# Side-chain changes in a minibinder against a Bacillus cereus group endonuclease

The target was an endonuclease from the Bacillus cereus group, possibly a single domain of the full protein. Its binding site combined a leucine-rich helix, nearby basic side chains, and a serine- and glycine-rich loop leading into another helix.

Target sequence: MTEIWKDIEGYEGLYQVSNLGRVQSMNHVVKRSTGSSYSVTGKILNPTVDCYGYPSITIRGKNIRVHRLVASEFLTKKPDLNYVNHKDGNKINNNVRNLEWTTNTENILHSLKEGLHSKPKKPVLMLSLKGDLVRRFESISDASRFFGNSGSSGNIHNVCTGKRKTAHGHKWVFEEVE

Starting minibinder, 70 residues: NENEEGMTPEERMRRMLERRAIMLIKMAKKRGRMSEELRAVASEIIDMLLAGQRISERLLRRLERLVRQM

A model of the two together, with the target as the first chain:
């Protein structure tokens, strides 16, 4: 992906943000209160990670999260979408392809979903009532999605553990892990 | 509550179930060490909510029971 730089709104000619999540300062001249001046060479800024895990920079005394700068300059924002979500759950990955504007509720749901993916998946086997293998799923969640998320995930689990006879007209067992 | 103005009883119930489910999943995440059943049920509920699907009271009660058992 080719890196593209855009002026940050309100800081045109002073700071730019890239579609890969980098921020740079531009060459400029600073005037001192004494009337003298000096030149400042632009550079790529090195963000710090805030206490919530977000890379941030300080521009003229304001602390600004990098993912919001990338989203603001590179993504079309609809009214009422005021939050920026990291699609892969990695707050360090500020590539524009990994970002989207969302509602507060959607952002919370994405964060909670990311937290569930930190554990290894436990595959399940869907069997006919006679015990023949019909289909393998990587997880109960994958099986539930296959059936349209009908609220059956707990029932599938209970068939696997022996608390229930069938779910979706099938038998279910956890796949053995060697 | 200004967000409830003009909502039907069905819409109000749906939002209440949604908020309760999110709260319970947050509590479970904070406590840690989710059972396999709880993880599966929570994952399904999150997928349903992201897709705009309604969750039933029965499903919410199952989530609630699983969180209580942590």

Binder helices 2 and 3 lay against target Leu109 and Leu112. Helix 3 also met target Lys113, Arg145 and the Asn149–Ser153 segment, while helix 4 reached Gly151, Gly154 and Asn155. All complexes were modeled, and the binding outcomes drawn from them are predictions rather than measurements. Each design added binder mutations to the baseline, the best sequence up to that point, and was compared with it.

## 1. Leu59→Asp/Arg62→Glu

In helix 4, Leu59 had rested against target Gly151, and Arg62 had hydrogen-bonded to Asn155 and the Gly154 backbone. Making both acidic was predicted to impair binding severely. No reliable complex emerged, so lost packing, lost hydrogen-bond donors and added negative charge all remained possible causes.

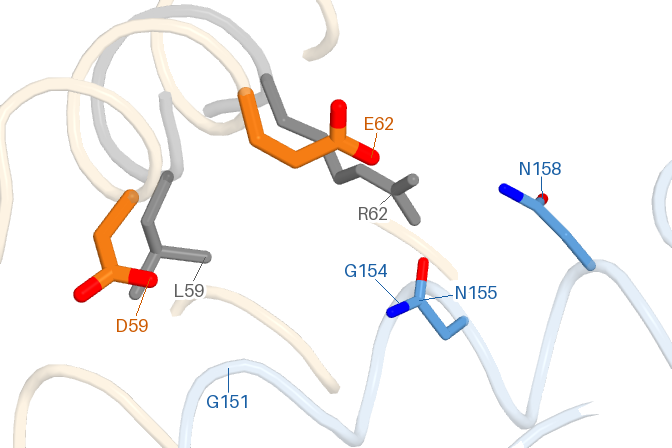
Leu59→Asp/Arg62→Glu near target Gly151, Gly154 and Asn155, with old side chains gray, new ones orange and target residues blue. The close-ups each come from a single predicted structure, whose polar contacts are dashed; the description keeps to bonds found in a majority of the models.

## 2. Lys26→Arg/Glu44→Asp

Lys26 in helix 2 had touched target Leu112. Glu44 in helix 3 had hydrogen-bonded to target Ser144, Ser153 and the backbone from Ser150 through Ser153. Predicted affinity decreased sharply. Arg26 added contact with target Ile108, but Asp44 lost the bonds to Ser144, Ser150 and Gly151. The shorter acid probably could not reach the whole loop, although neither mutation was tested alone.

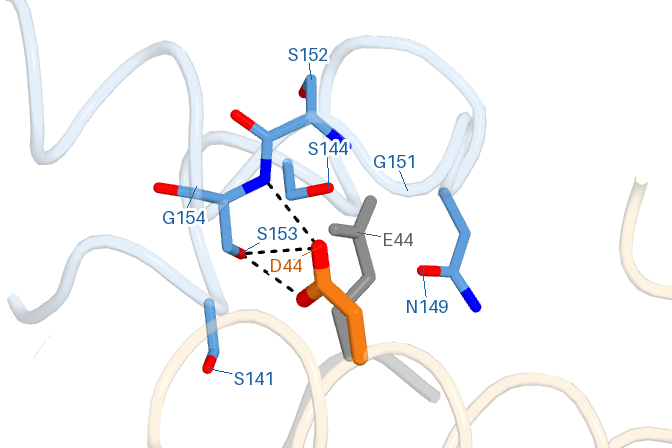
Glu44→Asp beside target Ser144, Asn149, Gly151, Ser152 and Ser153.

## 3. Gln53→Phe

Gln53, in the loop after helix 3, had hydrogen-bonded to the backbone of target Asn149. Phenylalanine brought a large decrease in predicted affinity, and the binder could not be placed with confidence. The ring's inability to replace that bond offered a tentative explanation.

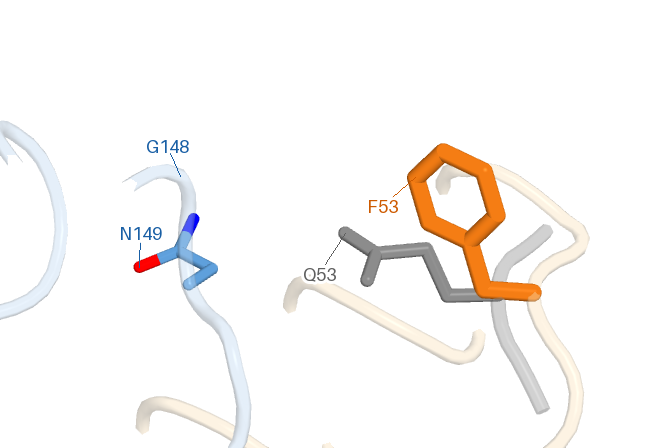
Gln53→Phe beside target Gly148 and Asn149.

## 4. Glu37→Leu/Arg58→Leu

Glu37 in helix 3 had contacted target His157, whereas Arg58 in helix 4 had no consistent partner. The two leucines were predicted to impair binding. Leu37 touched target His157 and Gly154, Leu58 remained unengaged, and binder Glu44 lost its packing against target Ser144. Placing hydrophobic groups at probably exposed positions may have been unfavorable.

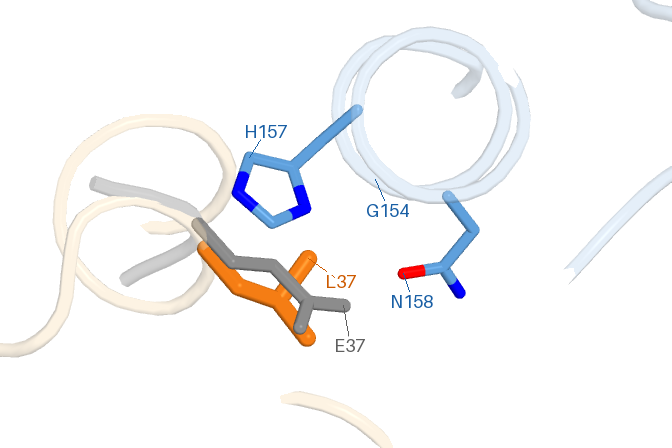
Glu37→Leu near target Gly154, His157 and Asn158.

## 5. Ser43→Asp

Ser43 in helix 3 had formed a hydrogen bond with target Ser141. With aspartate, predicted affinity increased, and this design became the baseline. Asp43 kept the bond, formed a salt bridge with target Lys113 and packed against Leu116. It plausibly made fuller use of a spot where polar, basic and hydrophobic groups met.

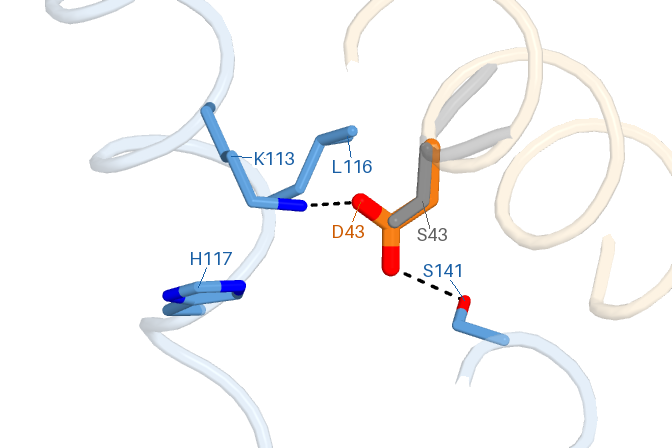
Ser43→Asp among target Lys113, Leu116, His117 and Ser141.

## 6. Arg39→Trp/Gln53→His

Arg39 in helix 3 had sat near the like-charged target Lys119, while Gln53 only grazed target Gly148 and Asn149 in this baseline. The pair of mutations was predicted to impair binding. Trp39 lay against target Leu116 and Lys119 and hydrogen-bonded to the Leu116 backbone, while His53 found no stable partner. These apparent gains at position 39 did not explain the outcome.

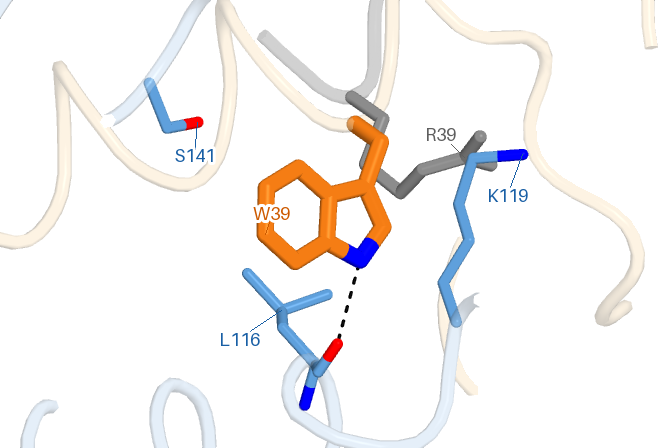
Arg39→Trp near target Leu116, Lys119 and Ser141.

## 7. Met34→Phe

Met34, in the loop before helix 3, had leaned on target Leu116. Predicted affinity was essentially unchanged, and methionine was retained. Phe34 made the same contact, and binder Glu36 gained one with target Lys122. Either hydrophobic side chain seemed adequate to cover the leucine.

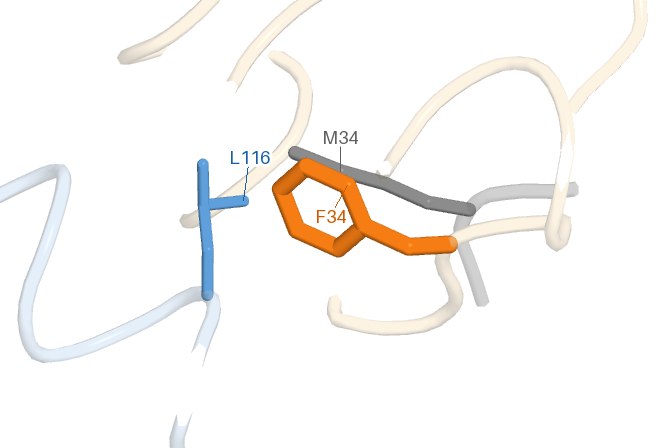
Met34→Phe beside target Leu116.

## 8. Glu18→Leu/Asp43→Glu

Glu18 in helix 2 had scarcely reached target Thr105, and Asp43 had engaged Lys113, Leu116 and Ser141. Together the mutations were predicted to improve binding, and both entered the baseline. Leu18 packed against target Thr105. Glu43 still touched all its former partners but now formed its salt bridge with target Arg145. Binder Glu36 also gained contacts with target His157 and Phe174. Closer packing at 18 and longer reach at 43 could each have contributed.

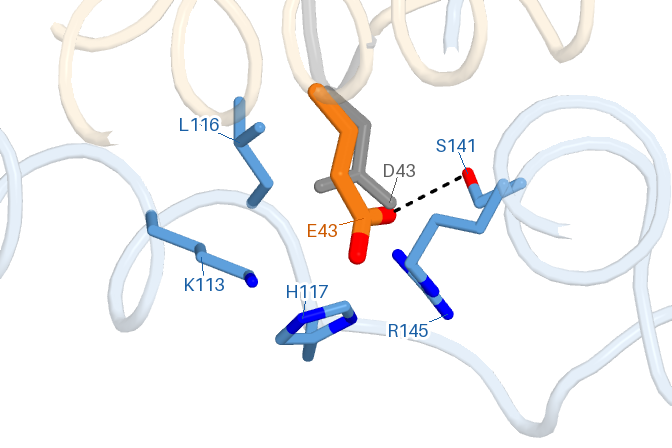
Asp43→Glu among target Lys113, Leu116, Ser141 and Arg145.

## 9. Glu43→Asp

This reversion kept Leu18 but shortened Glu43, which had spanned target Lys113, Leu116, Ser141 and Arg145. Predicted affinity decreased. Asp43 formed salt bridges with both basic residues and hydrogen-bonded to Ser141, yet lost glutamate's packing. This suggested that filling the space mattered more than an extra ion pair.

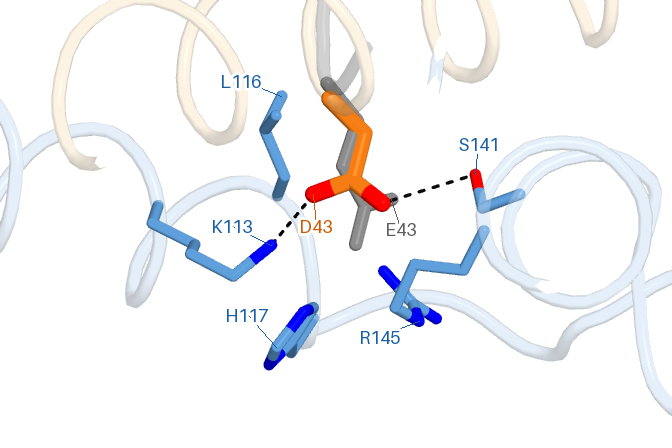
Glu43→Asp among target Lys113, Leu116, Ser141 and Arg145.

## 10. Ile25→Thr

Ile25 in helix 2 had packed against target Leu112. Threonine was predicted to impair binding greatly. It still touched Leu112, and binder Leu18 gained contact with target Leu109, so no missing contact accounted for the drop. A smaller, polar side chain probably covered this hydrophobic surface less well.

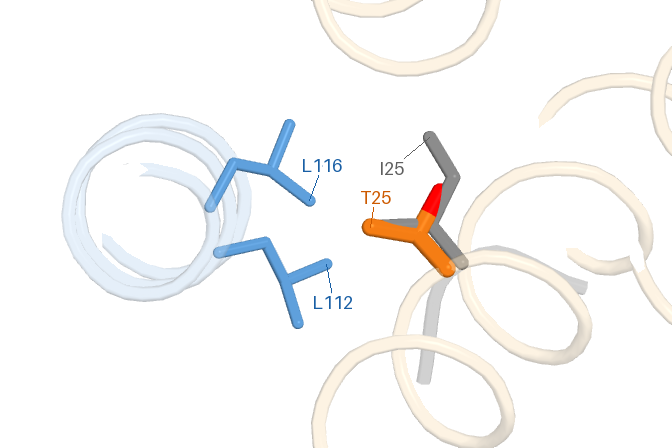
Ile25→Thr near target Leu112 and Leu116.

## 11. Glu43→His/Glu44→Ser

Glu43 had paired with target Arg145, and Glu44 had bonded to the Ser150–Ser153 backbone. A steep decrease in predicted affinity followed their replacement, with no dependable binding geometry. Serine was probably too short to reproduce the loop's hydrogen-bond network, though its effect could not be separated from that of histidine.

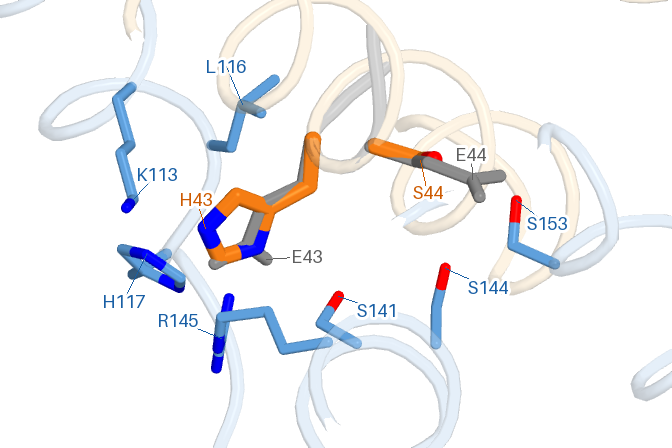
Glu43→His/Glu44→Ser laid onto the baseline pose, near target Lys113, Ser144, Arg145 and Ser153.

## 12. Glu43→Thr/Glu44→His

The same glutamates, whose target partners included Ser141 and Ser144 respectively, became threonine and histidine. This was predicted to impair binding severely, and the binder's placement was again uncertain. A bulky, largely neutral histidine seemed a poor substitute for a carboxylate facing backbone amides, but Thr43 may also have contributed.

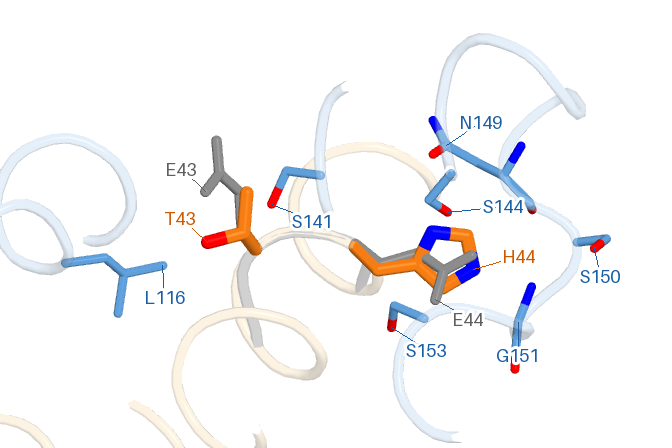
Glu43→Thr/Glu44→His laid onto the baseline pose, near target Ser141, Ser144, Gly151 and Ser153.

## 13. Glu43→Ile

Glu43 alone was replaced, removing the carboxylate that had bonded to target Ser141 and Arg145. Predicted affinity stayed about level, and the baseline kept glutamate. Ile43 nestled against target Leu116 and His117, while binder Lys29 gained contacts with Leu116 and the Leu112 backbone. Packing and these adjustments apparently offset the lost charge, pointing to Glu44 as the likelier source of the decreases in designs 11 and 12.

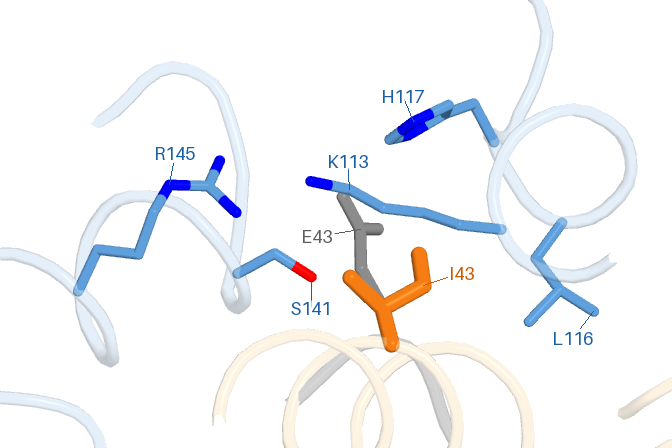
Glu43→Ile among target Leu116, His117, Ser141 and Arg145.

## 14. Glu37→Leu/Leu59→Tyr

Glu37 had touched target His157, and Leu59 had touched Gly151. Predicted affinity decreased greatly. Both new residues kept those partners, but contacts shifted elsewhere: binder Ile22, Lys26 and Ala40 lost interactions with target Leu109, Leu112 and Ser153, respectively. The larger tyrosine may have displaced the binder, although Leu37 had also featured in the unfavorable design 4.

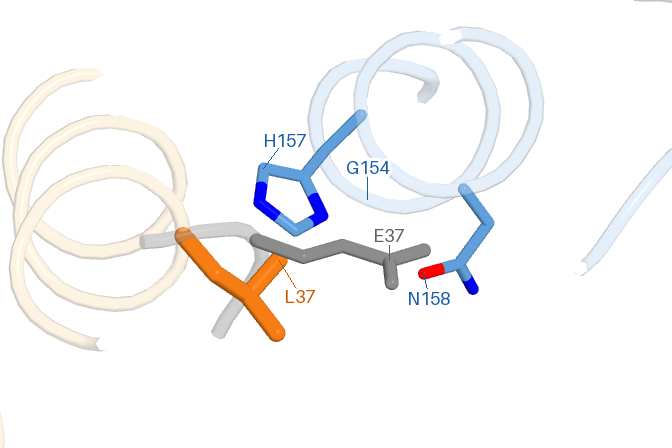
Glu37→Leu near target Gly154, His157 and Asn158.

## 15. Lys26→Glu

Lys26 had lain along target Leu112. Reversing its charge left predicted affinity much the same, and lysine was kept. Glu26 preserved the contact, suggesting that the side chain's hydrocarbon portion mattered more than its charged tip.

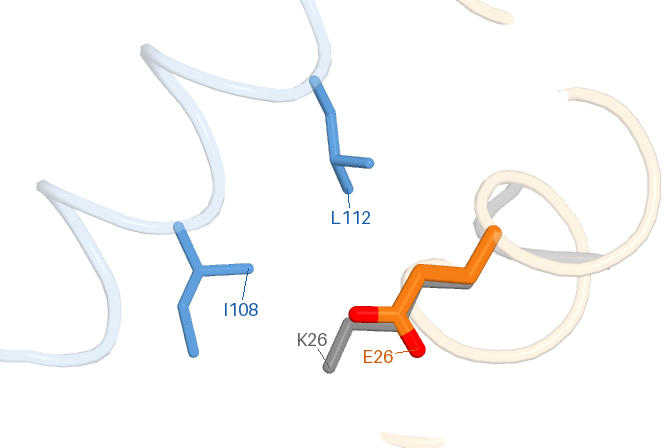
Lys26→Glu beside target Ile108 and Leu112.

## 16. Arg39→Phe

Arg39 had only brushed target Leu116 and Lys119 in this baseline. Phenylalanine was predicted to impair binding. It packed against both residues, while binder Leu50 lost contact with target Glu106. As in design 6, added aromatic contact came with a poorer result, for reasons the contacts left unclear.

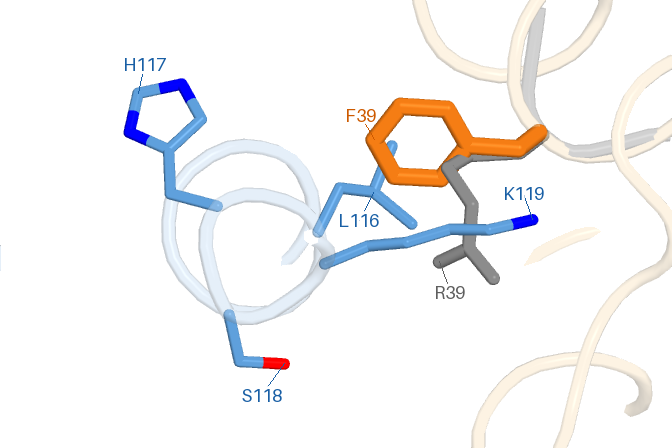
Arg39→Phe near target Leu116, His117, Ser118 and Lys119.

## Final design and target preferences

Design 8 was the best overall. It differed from the start by Glu18→Leu/Ser43→Glu and had higher predicted affinity.

Final sequence: NENEEGMTPEERMRRMLLRRAIMLIKMAKKRGRMSEELRAVAEEIIDMLLAGQRISERLLRRLERLVRQM

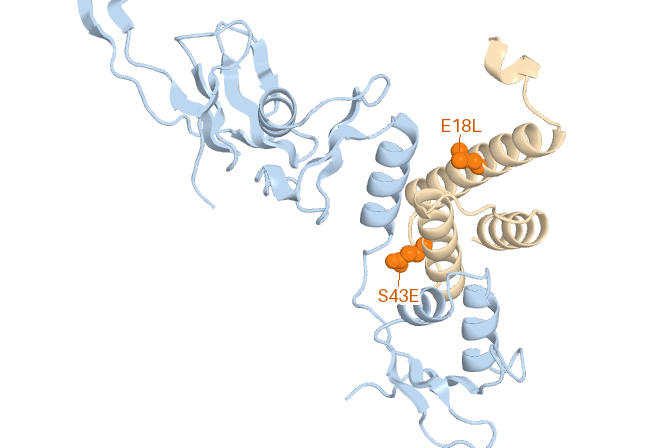
The final complex, with the target pale blue, the binder pale orange, and binder Leu18 and Glu43 as orange spheres.

The predictions favored a hydrophobic binder face, formed by Ile22, Ile25, Ile46, Leu49 and Leu50, over the target helix bearing Leu109 and Leu112. Binder Leu18 extended this face, though its own benefit was not established. Methionine or phenylalanine served at position 34, and either charge at 26.

On binder helix 3, the models favored Glu44 reaching into the target's Ser150–Ser153 backbone, with Asp47, which was never varied, pairing with target Lys113 and Arg145. Position 43 did best with a side chain that packed against target Leu116, either glutamate or isoleucine.

The predictions disfavored threonine at binder position 25 and phenylalanine at 39 or 53. Paired mutations also argued, less directly, against replacing Glu44, making 59 and 62 acidic, or placing leucine at 37, tryptophan at 39 or tyrosine at 59.